The target is a cupin type-2 domain-containing protein from Agromyces, a member of a family built on a small β-barrel: MADATHTVIATDLAALLDALPIEPGAVRSTRIHKGPGASVVRLSMDAGTVMKEHLAQAPLLVSVLDGRVALEVGGERIDLRSGGVIHIGARVPHAVEAINPSHLLLTVGERTPTAPDAAR

The parent at the outset is a 125-residue nanobody: EVQLVESGGGLVEAGGSLRLSCVASGLTFSKYDMAWFRQVPGQEREFVSHIDRTLGLEYYADSVKGRFTISRDNAKNAMYLQMNELKPDDTAVYYCAAVSRYLRNIDLPSNYDFWGQGTQVTVSS

A model of the two together, with the target as the first chain:
């Protein structure tokens, strides 16, 4: 187990979606994989919910599995639909609004070694 | 019993820095979102910062963005607030707070289930 060369995180979309259903008025998240080099998080957002401006210590890919979100980053408002993917750098502020009920997959990289104030 | 205990407050001159700590016991820290609020006597508690349990996403009130940094260390059951470029307007009692529910509004004190007793921060001009 600790020496495994690979881990199956999910075999299909239905399993990913069913693991974290949309709840009315809610933003929900759960980590579905934690490994060296990367973590994977499922996020579900009911229509109209907003994750106000925030940032993460590590770079991430935001993938829309199903639905539609508006992402605000770098002064731009970017519309992402099913299959859309955006890369967001470490400590880059962004906000997310679910236009429709939305399922997202977040792939989280390692923290950037040269991020000076991230250390504490 | 859940306990949150703040420390690190004190008196500091404007422009200075302080680091607050909040140590939790009686809960599984990794299952909680954590926040800092502050309160001036006679006023309601004001949102300062929030850090989520899943990704460590950092949220900040506009008045502290760029000056304060929230962090957490799940291994130590601790959350921190590094406060730089302190201003007299930052003078307040600072509280840590915790919640295990998913929140629509992270900036409302009534949404948090557990609170510390507070630590005083005083910034002189």
């Amino acid at each position: 187990m600790a020496d495994a060369t690979h881990t199956v995180i999910a075999t299909d979309l239905a399993a990913l979606l069913d693991a974290l259903p949309i709840e009315p008025g809610a933003v929900r998240s759960t980590r579905i994989h934690k490994g060296p080099g990367a973590s994977v998080v499922r996020l579900s957002m009911d229509a109209g919910t907003v994750m106000k401006e925030h940032l993460a210590q590590a770079p991430l890919l935001v993938s829309v599995l199903d639905g539609r979100v508006a992402l605000e980053v770098g002064g731009e408002r970017i519309d992402l639909r099913s299959g859309g993917v955006i890369h967001i750098g470490a400590r880059v502020p962004h906000a997310v609004e679910a236009i429709n009920p939305s399922h997202l997959l977040l792939t989280v990289g390692e923290r950037t070694p040269t991020a000076p104030d991230a250390a504490r | 019993e859940v306990q949150l205990v703040e420390s690190g407050g004190g008196l500091v001159e404007a422009g200075g820095s302080l680091r607050l700590s909040c140590v939790a016991s009686g809960l599984t820290f990794s299952k909680y979102d954590m926040a800092w609020f502050r309160q001036v006597p006679g006023q309601e508690r004001e949102f300062v910062s929030h850090i989520d349990r899943t990704l460590g996403l950092e949220y900040y009130a506009d008045s502290v963005k760029g000056r304060f940094t929230i962090s957490r260390d799940n291994a130590k059951n601790a959350m921190y607030l590094q406060m730089n470029e302190l201003k007299p307007d930052d003078t307040a009692v600072y509280y840590c707070a915790a919640v295990s529910r998913y929140l629509r509004n992270i900036d409302l004190p009534s949404n948090y289930d557990f609170w510390g007793q507070g630590t005083q921060v005083t910034v002189s001009s």

Which part of the target does the nanobody meet? Strand residues A26 to R31, V41, M51, L60, L106 and V108 form one part of the site, and loop residues G25, K52 to Q57 and H94 form the rest. So greasy side chains lie close to charged ones: R28, R31 and K52 are basic, E53 acidic. The binder approaches mainly with CDR2, helped by CDR3. Structures and rankings here are all computed, none measured at the bench, so whether any design truly binds is unknown.

## L57S with E58F

Two neighbours in CDR2 change together: L57 becomes small and polar, E58 aromatic and uncharged. How does the variant fare?

Prediction: it ranks far lower, and the parent stays. In the parent, L57 lies against the target's H54 and A56, while E58 pairs with R91, hydrogen-bonds to Q57 and meets L55. The model cannot place either new side chain reliably. Losing E58's charge beside R91 may contribute, but the two substitutions are not separated.

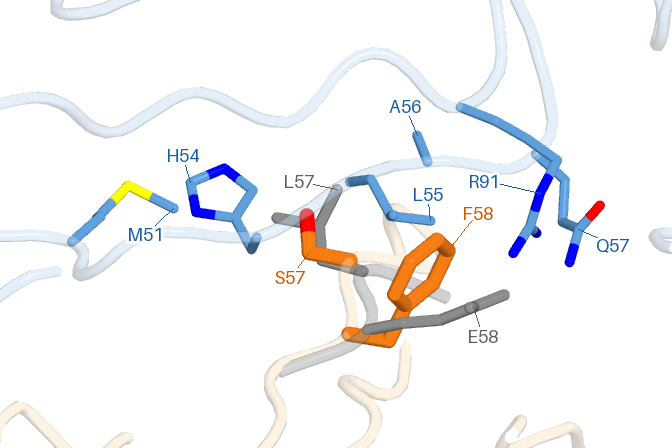
L57S and E58F (new side chains orange, old gray), laid onto the parent's pose near the target's M51, H54, L55, A56, Q57 and R91 (blue). These views use one predicted model apiece and draw its polar contacts as dashes; the text follows the consensus of the predictions, so the two can differ.

## L55I

What if a CDR2 leucine becomes isoleucine, equally greasy but branched nearer the backbone?

Prediction: the variant ranks higher and becomes the parent. I55 keeps L55's contacts with the target's V41 and V108, and nearby E58 now also rests against Q57. The branched shape perhaps suits this nonpolar spot better, since size and polarity hardly change.

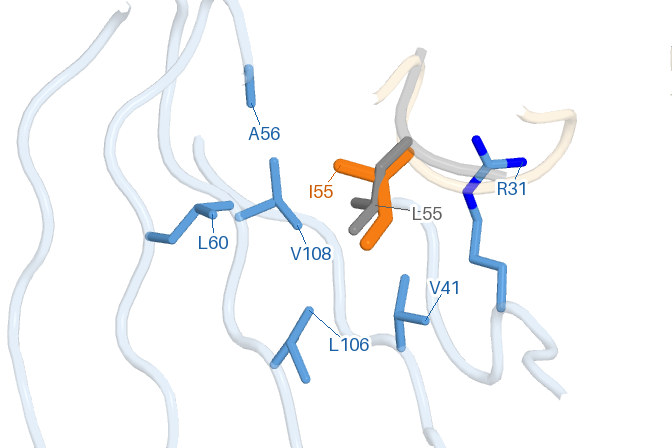
L55I beside the target's R31, V41, A56, L60, L106 and V108.

## Y59T

Y59 sits late in CDR2. Can a small threonine replace its large ring?

Prediction: no, the variant ranks far lower, and the parent stays. Y59 lies against the target's K52 and H54; T59 only grazes E53 and H54. The likely reason is lost size, as threonine is too small to cover the same surface.

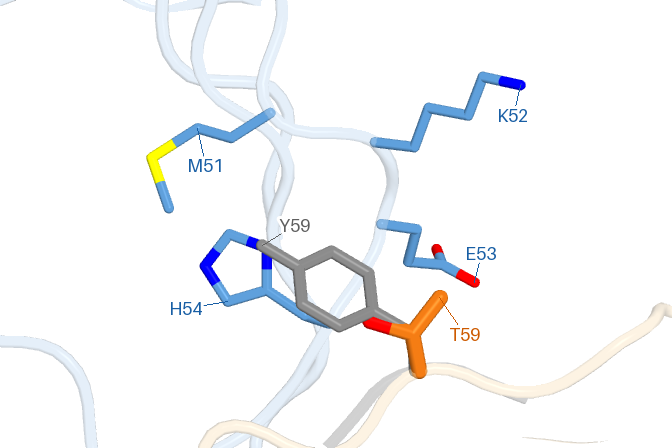
Y59T beside the target's M51, K52, E53 and H54.

## Y59R with Y102A

Would a long, charged side chain serve better at 59, with CDR3's Y102 cut to alanine at the same time?

Prediction: this pair ranks far lower, leaving the parent unchanged. Y59 covers K52 and H54, while Y102 touches V27 and R28 and hydrogen-bonds to the backbone of S29. Neither replacement is placed with confidence. R59 would bring positive charge towards the target's K52, a plausible problem, though A102 may matter as much.

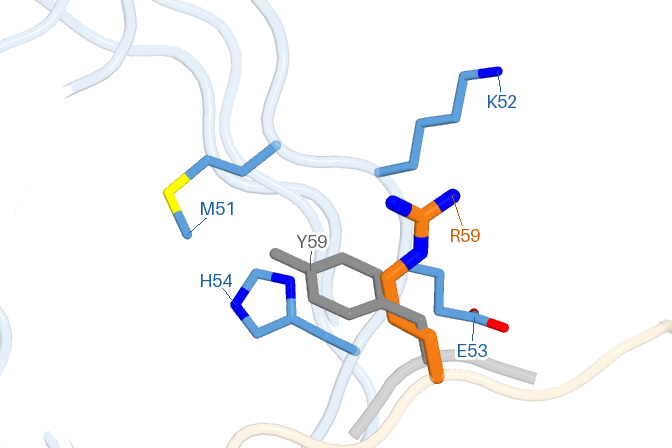
Y59R beside the target's M51, K52, E53 and H54.

## D107W

D107, in CDR3, is a small acid. What happens when it becomes a bulky, uncharged tryptophan?

Prediction: the ranking falls far lower, and the parent stays. D107 forms a salt bridge with the target's K52. W107 still lies against K52 but cannot answer its charge, which probably explains the drop.

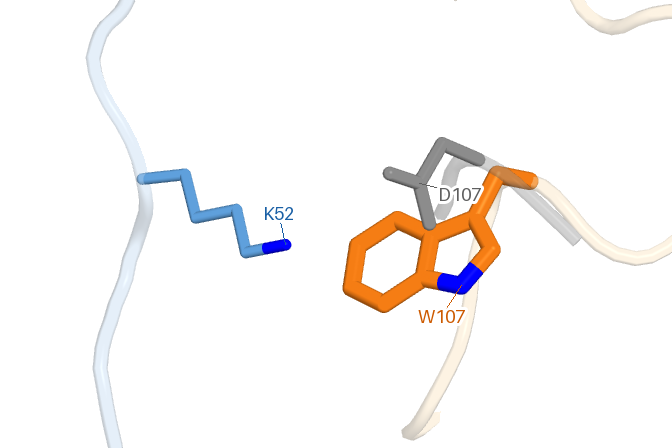
D107W beside the target's K52.

## Y59G with Y102N

Now both tyrosines shrink, Y59 to glycine and Y102 to asparagine. Does the interface tolerate it?

Prediction: the variant ranks far lower, so the parent is kept. G59 has only slight contact with E53 and H54. N102 stays against R28 but loses V27 and the hydrogen bond to S29's backbone. Elsewhere, T54 loses its hydrogen bond to S29, and I55 its contact with V41. Lost aromatic surface is a fair inference, shared between two positions.

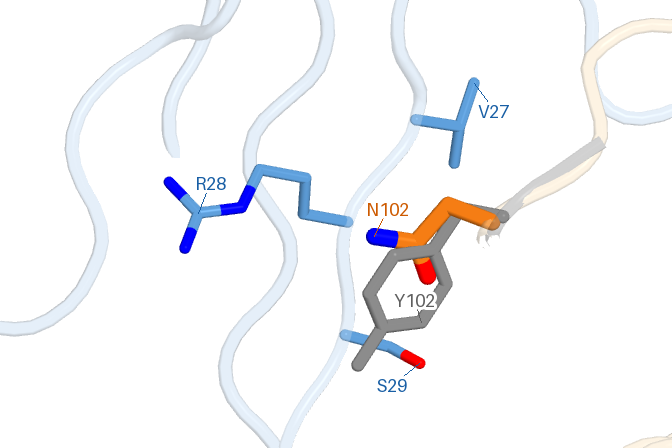
Y102N beside the target's V27, R28 and S29.

## L57F with Y102D

Here L57 gains an aromatic ring while Y102 gives one up for a negative charge. Where does that leave the design?

Prediction: it ranks higher, and both substitutions enter the parent. L57 touches only H54; F57 reaches M51, H54, A56, L60 and L106, a largely nonpolar set that should welcome a greasy ring. D102 keeps R28 but gives up V27 and the hydrogen bond to S29's backbone. No variant separates the two effects.

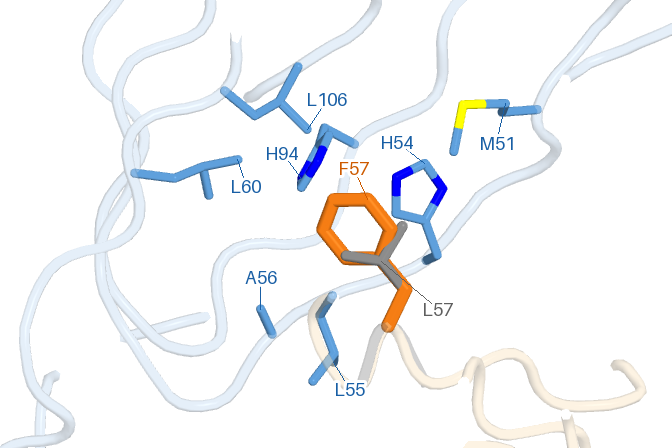
L57F beside the target's M51, H54, L55, A56, L60, H94 and L106.

## Y59S with D102N

Serine takes the place of Y59, and D102 becomes asparagine, close in size but neutral. Is either change affordable?

Prediction: together they rank lower, and the parent stays. S59 makes only slight contact with E53 and H54, where Y59 covered K52 and H54. D102 sat against R28; N102 has a loose hold on V27, R28 and S29. Lost size at 59 and lost charge near R28 could both count.

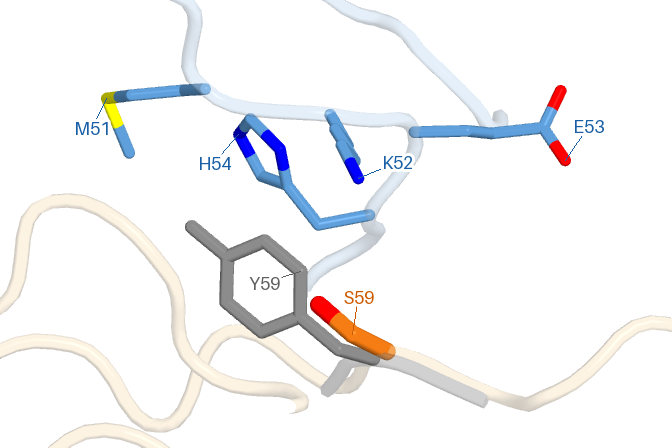
Y59S beside the target's M51, K52, E53 and H54.

## Y59N with D102V

Could asparagine at 59 make up for the missing ring with a hydrogen bond, while D102 turns into greasy valine?

Prediction: the variant ranks far lower, and the parent remains. N59 does gain a hydrogen bond to E53's backbone, but loses Y59's cover of K52 and H54. V102 leaves R28 and has only faint contact with V27; T54 also loses T30. One polar contact apparently does not repay these losses.

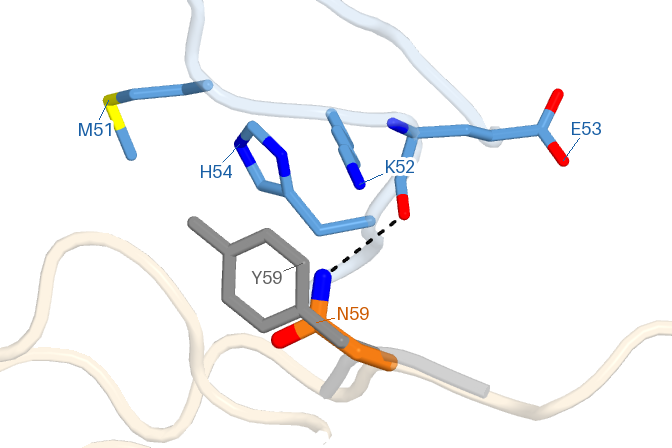
Y59N beside the target's M51, K52, E53 and H54.

## I55F with F57Y

I55 grows into phenylalanine, and F57 gains a hydroxyl as tyrosine. Does more surface mean a better design?

Prediction: it ranks far lower, and the parent stays. Yet the contacts grow: F55 adds A56 and L60, Y57 adds L55, H94 and a hydrogen bond to H94, and E58 pairs with R91. These contacts do not explain the fall.

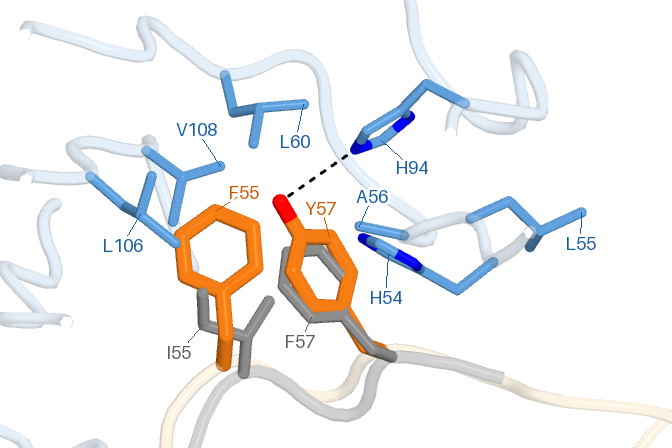
I55F and F57Y beside the target's H54, L55, A56, L60, H94, L106 and V108.

## T54I with R104N

T54, in CDR2, becomes greasy isoleucine; R104, in CDR3, becomes short, neutral asparagine. What follows?

Prediction: the variant ranks higher, and both substitutions are carried forward. I54 keeps S29, T30 and V41, adds R31, and retains its backbone hydrogen bond to R31. R104 bonded to G25's backbone; N104 bonds to the backbones of G25 and V27. D102 gains hydrogen bonds to S29, while I55 loses L106. Isoleucine's nonpolar surface should suit V41, but the credit is shared.

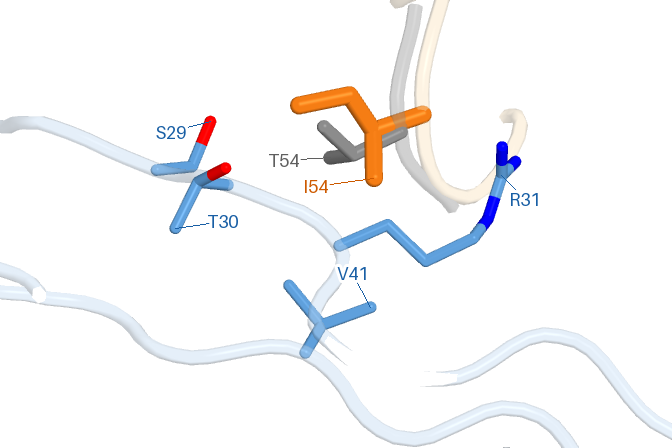
T54I beside the target's S29, T30, R31 and V41.

## G56Y with Y59H

Histidine is still aromatic, only smaller. Can it stand in for Y59, with G56 enlarged to tyrosine nearby?

Prediction: this variant ranks far lower, and the parent stays. H59 only skims K52, E53 and H54. Y56, despite its bulk, meets L55 and A56 as lightly as G56 did. Histidine's smaller ring may cover too little, though G56Y could share the blame.

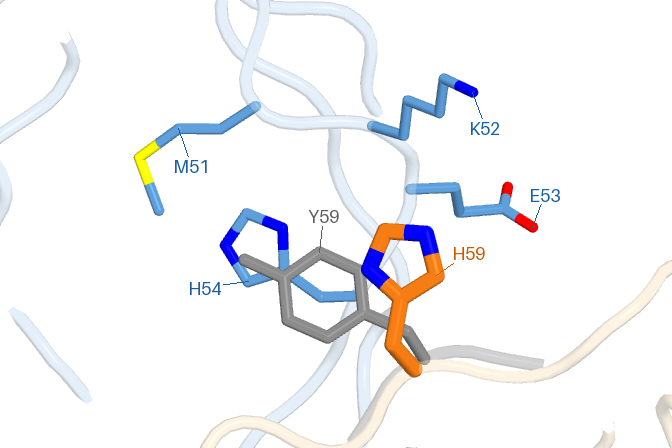
Y59H beside the target's M51, K52, E53 and H54.

## I54L with I55F

Both CDR2 isoleucines change, one to leucine, one to phenylalanine. Does the greasy pair allow it?

Prediction: it ranks lower, and the parent is kept. L54 holds every contact of I54, F55 adds S39 and L106 to V41 and V108, and D102 newly touches S29. Nothing in these contacts accounts for the result.

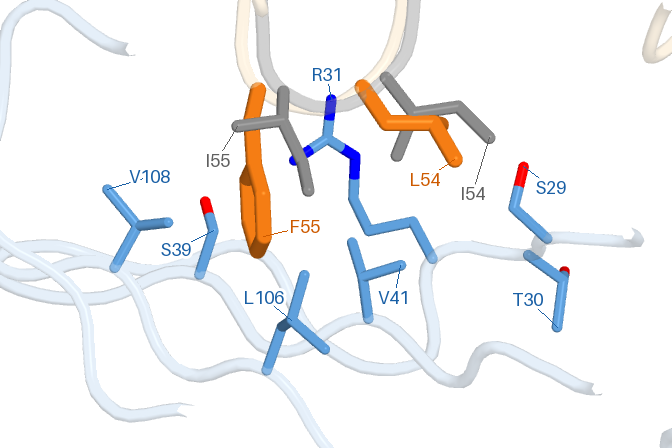
I54L and I55F beside the target's S29, T30, R31, S39, V41, L106 and V108.

## I55F with D107E

D107 lengthens to glutamate, keeping its charge, while I55 again becomes phenylalanine. Is charge enough?

Prediction: the variant ranks far lower, so the parent stays. E107 preserves the salt bridge with K52. F55 keeps V41, gains S29 and L106, and loses V108. Phenylalanine's bulk may fit poorly at 55, but glutamate's extra length is not ruled out.

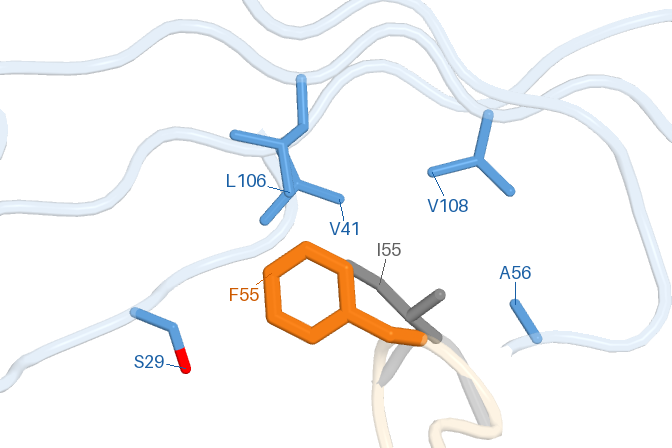
I55F beside the target's S29, V41, A56, L106 and V108.

## I55L with L103I

I55 returns to leucine, and L103, a CDR3 residue without steady target contact, becomes isoleucine. Does the swap matter?

Prediction: it ranks lower, and the parent stands. L55 still meets V41 and V108, and I103 finds no steady contact either. Elsewhere, I54 loses T30 and D102 loses its hydrogen bonds to S29. The branched shape at 55 may help, but L103I clouds the comparison.

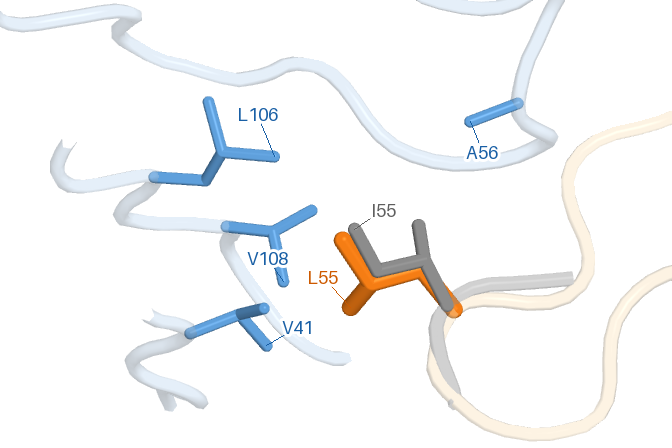
I55L beside the target's V41, A56, L106 and V108.

## The final design

The overall best is the parent carrying T54I, L55I, L57F, Y102D and R104N. It is predicted to rank far higher than the starting nanobody: EVQLVESGGGLVEAGGSLRLSCVASGLTFSKYDMAWFRQVPGQEREFVSHIDRIIGFEYYADSVKGRFTISRDNAKNAMYLQMNELKPDDTAVYYCAAVSRDLNNIDLPSNYDFWGQGTQVTVSS

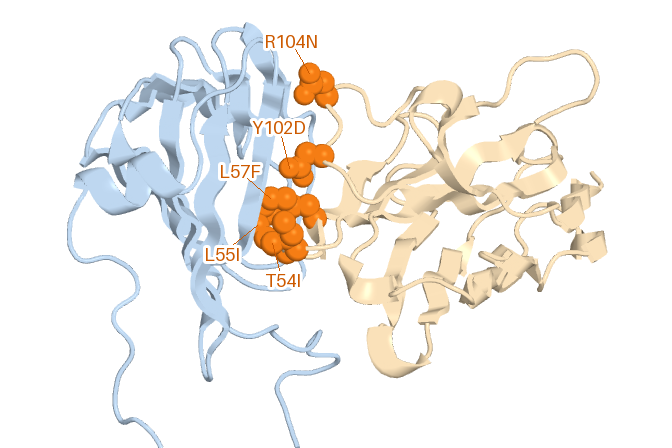
The whole final complex, target pale blue and binder pale orange, with the side chains that differ from the start as orange spheres.

## What this target wants from a binder

What do the predictions favor? In CDR2, they favor greasy side chains facing the strands: isoleucine at 54 and 55, phenylalanine at 57. Only L55I was tested alone; phenylalanine at 55 fell each time, always with a partner, even when contacts grew. At 59 they favor tyrosine against K52 and H54: all six replacements ranked lower, threonine on its own. E58 is best kept, though its one test was paired.

In CDR3, an acid at 107 answers K52. Tryptophan there failed alone, and glutamate remains uncertain. Aspartate at 102 suits basic R28, and asparagine at 104 reaches the backbones of G25 and V27, but both arrived with partners. K65 pairs with E53 and was never varied.

What to avoid? Small side chains at 59, loss of negative charge facing K52, and the assumption that more contacts mean a higher ranking.